Variants of an antibody Fv against acyl carrier protein

Target, acyl carrier protein from Arthrobacter (the sequence may be one domain of it): MSVDAVRTELTPFLAEAADLAEDRIRPDSHLLEDLEMDSLSVLELTVFTEDTFGVSVEDEFKEAIGNPDLRKDMTVDWLARLIDERSNADAD

Starting design, an antibody Fv with a heavy chain (HC) and a light chain (LC), each numbered sequentially from its first residue: VH: EVQLVQSGAEVKKPGASVKVSCKASGYVSYFREMSWVRQAPGQRLEWMGYIDYMIDIEKYNEKFTGRVTITRDTSASTAYMELSSLRSEDTAVYYCARNFFFQAKGGVIIEYYWGQGTLVTVSS VL: DIQMTQSPSSLSASVGDRVTITCRASQDIRRRLNWYQQKPGKAPKLLLYYTDKLQSGVPSRFSGSGSGTDYTLTISSLQPEDFATYFCQQYRRRPLTFGGGTKVEIK

The predicted pose of the binder on its target:
Amino acid sequence: MSVDAVRTELTPFLAEAADLAEDRIRPDSHLLEDLEMDSLSVLELTVFTEDTFGVSVEDEFKEAIGNPDLRKDMTVDWLARLIDERSNADAD
Amino acid sequence: EVQLVQSGAEVKKPGASVKVSCKASGYVSYFREMSWVRQAPGQRLEWMGYIDYMIDIEKYNEKFTGRVTITRDTSASTAYMELSSLRSEDTAVYYCARNFFFQAKGGVIIEYYWGQGTLVTVSS
Amino acid sequence: DIQMTQSPSSLSASVGDRVTITCRASQDIRRRLNWYQQKPGKAPKLLLYYTDKLQSGVPSRFSGSGSGTDYTLTISSLQPEDFATYFCQQYRRRPLTFGGGTKVEIK
Repeated sequence: MSVDAVRTELTPFLAEAADLAEDRIRPDSHLLEDLEMDSLSVLELTVFTEDTFGVSVEDEFKEAIGNPDLRKDMTVDWLARLIDERSNADAD
Repeated sequence: EVQLVQSGAEVKKPGASVKVSCKASGYVSYFREMSWVRQAPGQRLEWMGYIDYMIDIEKYNEKFTGRVTITRDTSASTAYMELSSLRSEDTAVYYCARNFFFQAKGGVIIEYYWGQGTLVTVSS
Repeated sequence: DIQMTQSPSSLSASVGDRVTITCRASQDIRRRLNWYQQKPGKAPKLLLYYTDKLQSGVPSRFSGSGSGTDYTLTISSLQPEDFATYFCQQYRRRPLTFGGGTKVEIK
């Protein structure tokens, strides 16, 4: 699955969580600052990701949130790339 | 087992401040937050604000703008809520409440733990 | 702020009765709604989260439903320990807001 395909699957979930129209969810939208996700929303997104793509990203969220250098880059595109990379690494 | 133990009842005069403590034991370190909620006699519960320990942000109800400060002492496992410029309508039971969020089969599980409450009486 | 209107404010019921409590939000809360039980002199206890999900240790006679602005808590067969005050609470937007409560009394 490509990064663009992953982002397309994420968009409806993110739009609902952020209370935005889907066309307002952009690759450079920051999950915490632009979409205003908190710990609960992040965990809900982690569950959605596991259910939809079969990958666990909880540890990457915790690491990124705790590191200011990583935290600034937590965009929709960052997540889509992470999921794509983990999906390809776990392919059987 | 998680327990939240709050400081004892307080009687204050108008214009004073109160600082309520909430000590946690039985710690679990997943996605979590601490809220402060009050209940005046015969009234609904009223959310005052919270701290999100994971993302390290605090947010407050605008009703209390400038009067509420939520802080923590991580080394003592204690959170504090300070309410300044007290008025008689601030007479209430003040609760701390800790939420834990877990990923499990079938979604997100929420666990709530509440302190026993702290009565703050504001009178002349 | 999202206003939560709860009804009825009180009701009288007998053990075994089916009890229904409603909660209306002033705007769509996307099912982000909790239900609490509170007994006199005690802190609230979470019963349901996300409209219809049971908290651990809560009996299955408690159920929830709803979407958009209209939500319902149902107790299918009231038990003696269920006489309490019940509150809804939205968590869609800050500030978090609570309903006015419904006191369930023994008839």

Every structure and every outcome below is a structure prediction model's computed view of the interface; none of it was measured in a laboratory.

1. The first variant carries D52R/I55W, both in CDR-H2 of HC. It ranks lower than the parent, here the starting design, which stays in place. In the parent, the D52 side chain hydrogen-bonds to S39 of the target, both to its backbone and to the residue itself, although the like charge of target D38 is close by. I55 packs against target D38 and I65, and its backbone hydrogen-bonds to target R71. The model does not settle on a clear placement for R52 or W55. Losing the S39 hydrogen bonds may be part of the cost, but the two replacements are not separated.

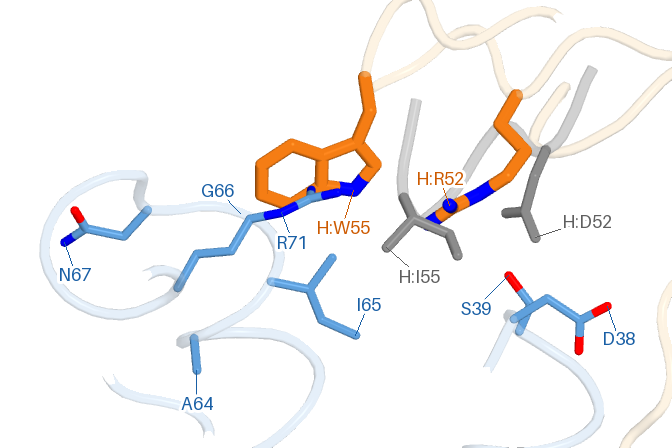
HC D52R/I55W laid onto the earlier design's pose, near target D38, S39, I65 and R71, with old side chains gray, new ones orange and target residues blue. Only one of the repeated predictions is pictured each time, with dashes for its possible hydrogen bonds; only those that persist from model to model count as bonds in the text.

2. This variant joins HC F101I, in CDR-H3, with LC Y91L, in CDR-L3. It is predicted to bind more weakly, and the parent is unchanged. Both original residues are aromatic and both pack on target L40, so the pair approaches the same leucine from two chains. Isoleucine and leucine are still nonpolar but lack the aromatic ring, and neither gets a reliable position in the model. A plausible reading is that L40 is better covered by broad aromatic faces, though the variant cannot say which of the two matters more.

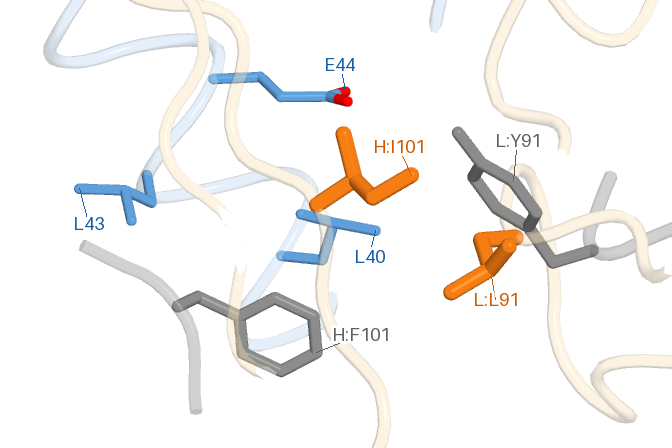
HC F101I and LC Y91L laid onto the earlier design's pose, near target L40, L43 and E44.

3. Here four replacements come together: HC D52T/I57F in CDR-H2 and LC R92K/R94H in CDR-L3. The variant ranks lower and is set aside. In the parent, D52 makes its hydrogen bonds to target S39, while I57 has no steady target contact. R92 forms a salt bridge with target D19, packs on it, and hydrogen-bonds to the backbone of target E16; R94 forms a salt bridge with target D38. None of the four new side chains is placed with confidence. Histidine is at most partly charged at neutral pH, so H94 is probably a weaker partner for D38, but the loss cannot be assigned to one position.

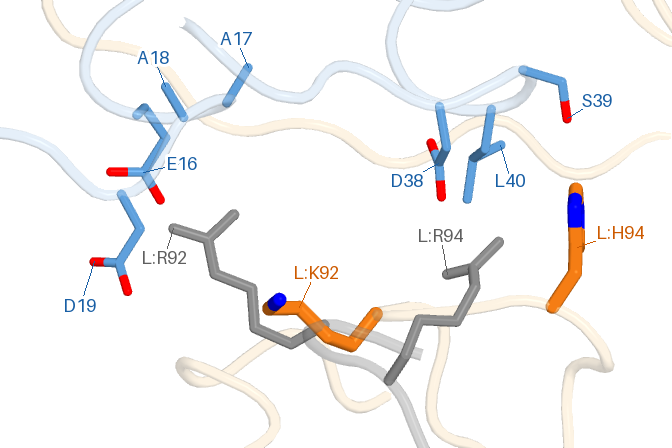
LC R92K/R94H near target E16, D19, D38 and L40.

4. A single replacement, HC I55K in CDR-H2, is next. The variant is predicted to bind far more weakly, and the parent remains. I55 packs on target D38 and I65, with its backbone hydrogen-bonded to target R71. K55 has no dependable placement. Lysine might seem suited to D38, but it also brings a positive charge to a spot shared with nonpolar I65 and positively charged R71, which is a likely reason for the large drop.

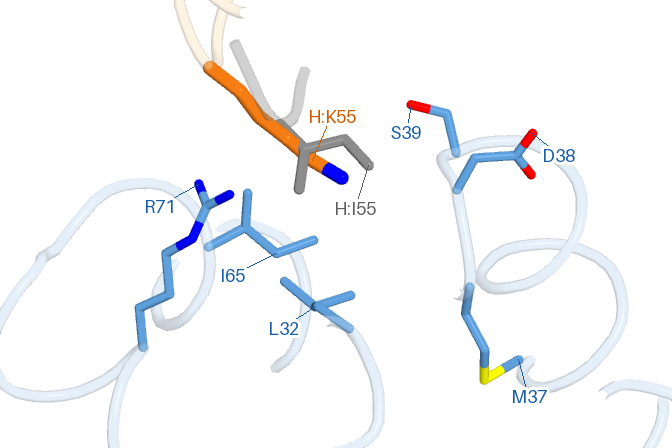
HC I55K laid onto the earlier design's pose, near target L32, D38, I65 and R71.

5. HC V108A, in CDR-H3, trims one nonpolar side chain to a smaller one. This variant ranks lower than the parent, which is kept. V108 packs on target L43 and E44; A108 is not confidently positioned against either. Since alanine is also nonpolar, the difference is mainly one of size, and the smaller side chain probably covers less of L43.

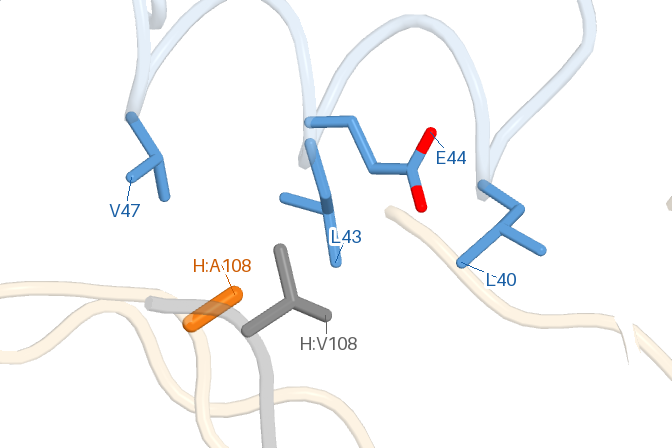
HC V108A near target L40, L43, E44 and V47.

6. Two arginines of LC are replaced together: R30N in CDR-L1 and R92Y in CDR-L3. The variant ranks far higher and becomes the parent. Before, R30 and R92 each form a salt bridge with target D19, and R92 also hydrogen-bonds to the backbone of target E16. Now N30 and Y92 both hydrogen-bond to E16, and Y92 packs on it. Elsewhere, LC R93 gains a hydrogen bond to the backbone of E16 and HC Q103 gains one to target T46, while LC R32 loses its salt bridge with E16. Polar, uncharged partners evidently can serve E16 in the model, but the gain belongs to the pair.

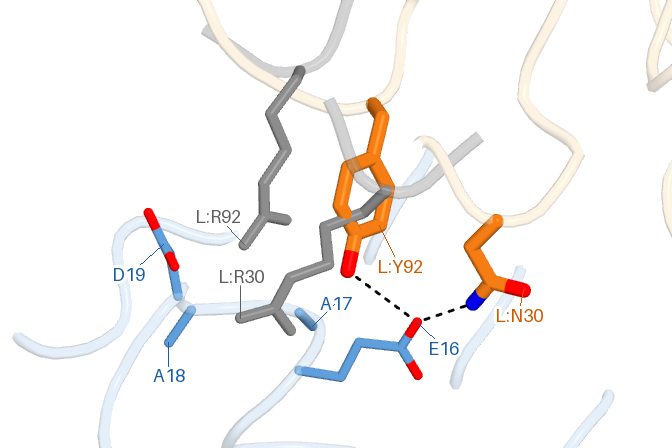
LC R30N/R92Y near target E16, A17, A18 and D19.

7. HC R32P, in CDR-H1, exchanges a charged side chain for a compact, rigid one. The variant ranks about level with the parent, so it is not carried forward. R32 makes only slight contact with target S39, and P32 does the same. HC F101 additionally packs on target L43, with no visible benefit to the ranking. A position with so little contact probably has little to lose.

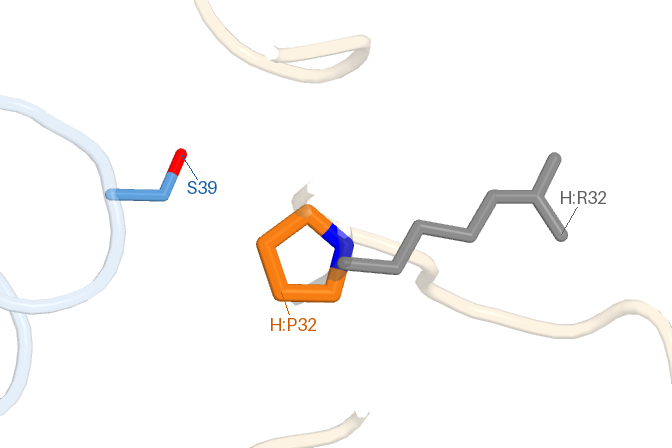
HC R32P near target S39.

8. In CDR-L1, LC R32F replaces a positive charge with an aromatic ring. The variant is predicted to bind far more weakly, leaving the parent in place. R32 forms a salt bridge with target E44, whereas F32 has no trustworthy position. Phenylalanine's side chain can neither pair with the glutamate's charge nor hydrogen-bond to it, which likely explains much of the fall.

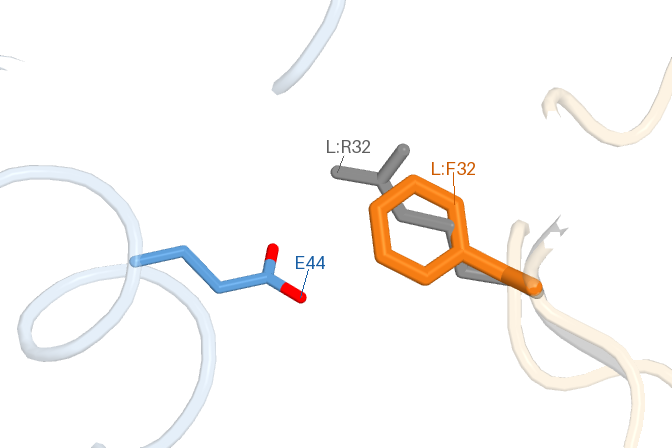
LC R32F laid onto the earlier design's pose, near target E44.

9. HC Y30M lies in CDR-H1. This variant ranks higher than the parent and takes its place. Y30 has no steady contact with the target, while M30 packs on target K62 and I65. Nearby, HC D52 now packs on target D38 and S39, and HC M54 on D38, although HC I55 loses its packing on I65. Methionine's nonpolar side chain suits I65, so the new contact is a reasonable source of the gain.

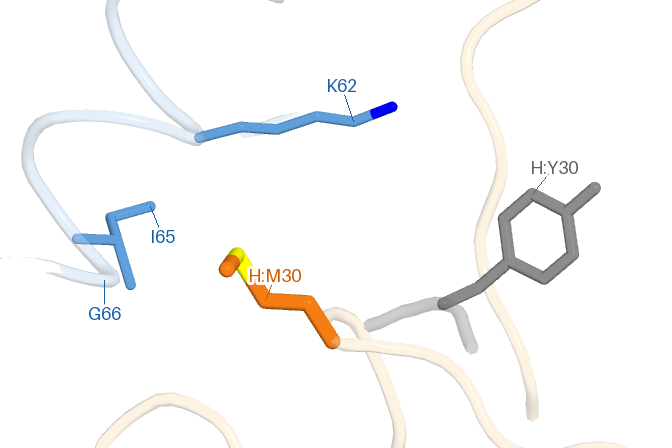
HC Y30M near target K62, I65 and G66, with the old binder laid onto the new pose.

10. With HC E33I, also in CDR-H1, an acidic side chain gives way to a nonpolar one. The variant ranks far lower, and the parent stands. E33 is near target D38, a pairing of like charges that should be unfavorable on its own. I33 removes that charge but only lightly touches target S39. The contacts therefore do not explain the drop; they show only that the apparent clash is not, by itself, a good reason to replace E33.

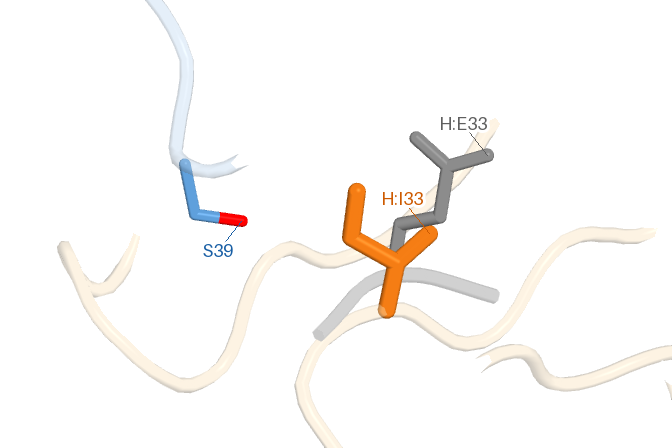
HC E33I near target S39.

11. Four replacements are combined: HC I55L in CDR-H2, HC F101A in CDR-H3, and LC Y91V/Y92W in CDR-L3. The variant is predicted to bind far more weakly and is not kept. L55 actually has more contacts than I55: beyond target L32 and D38, it packs on S39 and I65, and its backbone hydrogen-bonds to R71. But A101 merely brushes target L40 and L43, where F101 packs on S39 and L40, and V91 loses Y91's steady contact with L40. W92 still packs on target E16 but no longer hydrogen-bonds to it. LC Y50 gains a hydrogen bond to target E44, while HC M30 loses its packing on K62 and I65, and HC F31 its packing on S39. Thinner cover over L40 is a likely contributor, not a proven cause.

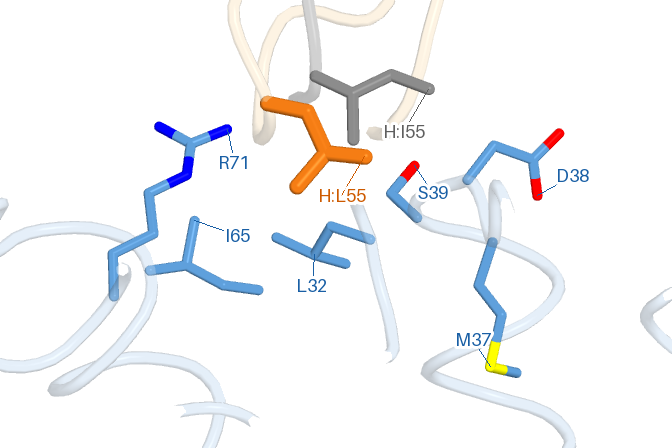
HC I55L near target L32, D38, S39, I65 and R71.

12. HC F102E, in CDR-H3, turns an aromatic side chain into an acidic one. The variant ranks about the same as the parent, which is retained. F102 only grazes target L43, and so does E102. Such a marked change of chemistry probably costs little because the side chain has little involvement with the target.

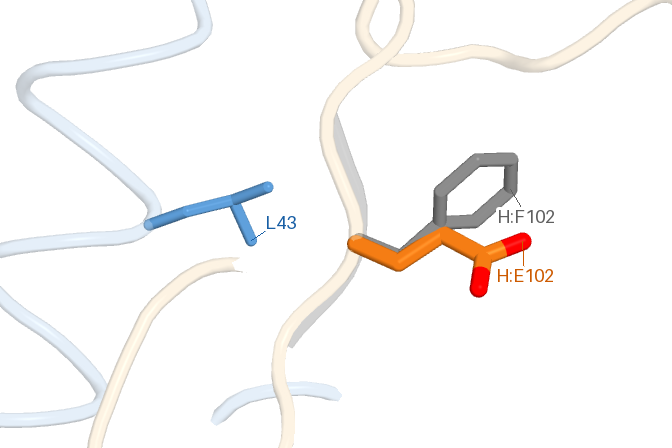
HC F102E near target L43.

13. HC M54T, in CDR-H2, shortens a nonpolar side chain and makes it polar. The variant ranks far lower, so the parent is unchanged. M54 packs on target D38, S39, V42 and I65, and its backbone hydrogen-bonds to R71; T54 keeps only the packing on I65. The whole pose also shifts. HC M30, F31 and D52 lose packing on I65, K62 and D38 respectively, while HC E33 packs on L40, HC F102 packs on E44, and the backbone of HC K105 hydrogen-bonds to D51. Threonine is probably too small and polar to replace methionine's broad nonpolar contact.

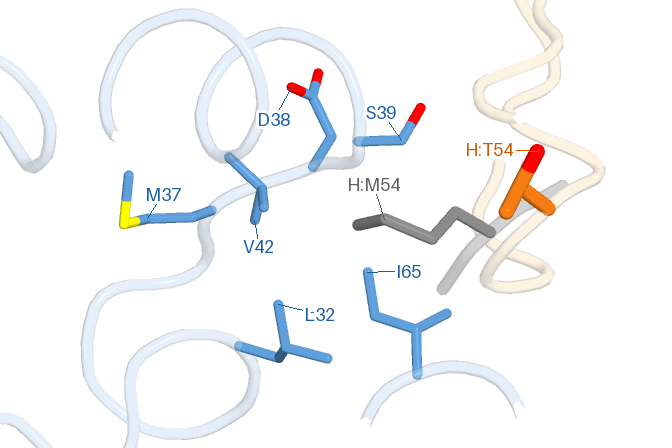
HC M54T near target D38, S39, V42 and I65.

14. HC F101E puts an acidic side chain in CDR-H3 in place of an aromatic one. It is predicted to bind far more weakly than the parent, which remains. F101 packs on target S39 and L40, but E101 has no clear placement. A charged group is a poor match for nonpolar L40, a likely reason for the large loss.

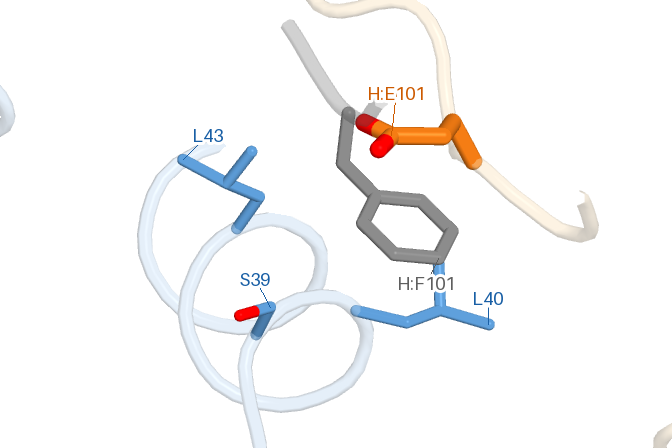
HC F101E laid onto the earlier design's pose, near target S39, L40 and L43.

15. This variant combines HC I57L in CDR-H2, HC Q103V in CDR-H3, LC R32H in CDR-L1 and LC L96Y in CDR-L3. It ranks higher and becomes the parent. L57 packs on target D38, where I57 has no steady contact. V103 gives up Q103's hydrogen bonds to target T46 and E50 and its packing on T46 and E58, but keeps V47 and adds L43. H32 replaces R32's salt bridge with target E44 by a hydrogen bond and packing. Y96 makes only marginal contact with D38. HC M54 gains K62 and HC I55 gains I65, while HC M30 loses both of those residues and HC D52 its packing on D38. Nonpolar V103 plausibly suits L43 and V47, but the gain belongs to the set.

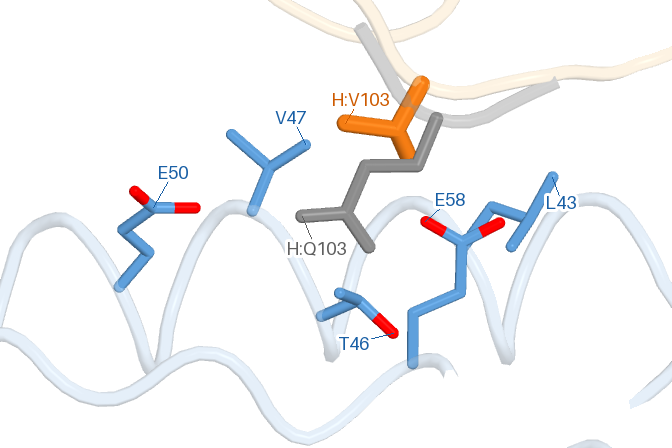
HC Q103V near target L43, T46, V47, E50 and E58.

16. HC I55V, in CDR-H2, is paired with HC F102E, in CDR-H3. The variant ranks about the same, and the parent is kept. V55 preserves I55's contacts: packing on target L32, D38 and I65, and the backbone hydrogen bond to R71. E102, like F102, makes only slight contact with L43. HC D56 gains a salt bridge with R71, yet the ranking does not move. Valine is close to isoleucine in size and polarity, which fits the near-unchanged result.

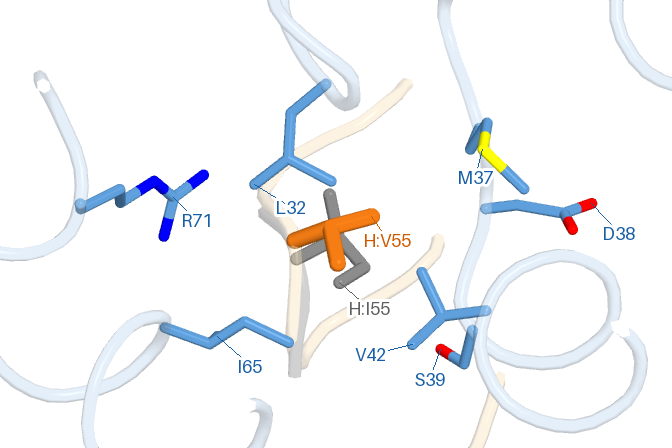
HC I55V near target L32, D38, I65 and R71.

The best design overall is the parent left standing by variant 15. It carries HC Y30M/I57L/Q103V and LC R30N/R32H/R92Y/L96Y, and it ranks far higher than the starting design.

Final design, HC and LC: VH: EVQLVQSGAEVKKPGASVKVSCKASGYVSMFREMSWVRQAPGQRLEWMGYIDYMIDLEKYNEKFTGRVTITRDTSASTAYMELSSLRSEDTAVYYCARNFFFVAKGGVIIEYYWGQGTLVTVSS VL: DIQMTQSPSSLSASVGDRVTITCRASQDINRHLNWYQQKPGKAPKLLLYYTDKLQSGVPSRFSGSGSGTDYTLTISSLQPEDFATYFCQQYYRRPYTFGGGTKVEIK

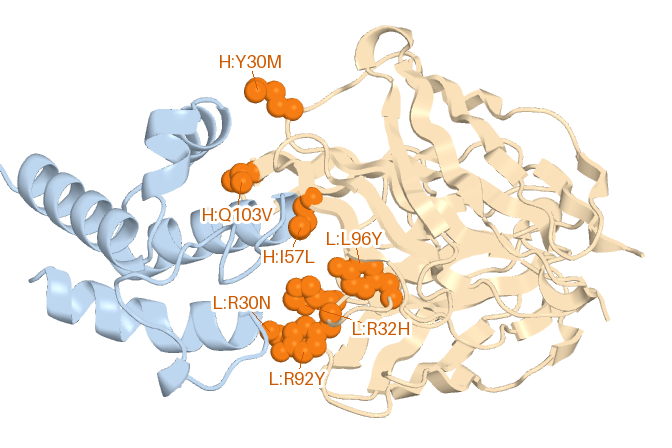
The whole final complex, with the target pale blue, the binder pale orange, and the side chains that differ from the start shown as orange spheres.

What this target wants from a binder

The predictions favor a nonpolar center with polar or charged partners around it. At HC 101, they favor an aromatic side chain over target S39 and L40: glutamate alone ranks far lower, and isoleucine and alanine appear only in losing combinations. LC Y91 supports the same leucine, though it is never tested alone. HC 54 favors methionine over threonine, and HC 108 valine over alanine. HC 55 favors a mid-sized nonpolar residue; valine looks tolerable, lysine does not, and tryptophan and leucine are tested only in company.

Around that center, LC 32 needs a side chain that can engage target E44: arginine and histidine both appear in successful parents, while phenylalanine ranks far lower. Asparagine at LC 30 and tyrosine at LC 92 are favored as a pair beside E16. In the final model, LC R93 and R94 form salt bridges with D19 and D38, so positive charge seems worth keeping there, on limited evidence. HC E33 is also worth keeping, despite D38 nearby and without a clear explanation; the case for HC D52 is weaker because it changes only in combinations.

HC 32 and 102 tolerate change but offer little predicted gain. Methionine at HC 30 helps when introduced, although its packing on K62 and I65 is absent after variant 15. Above all, the predictions advise against placing charge on the nonpolar center, trimming its side chains, or judging a replacement by one attractive contact alone.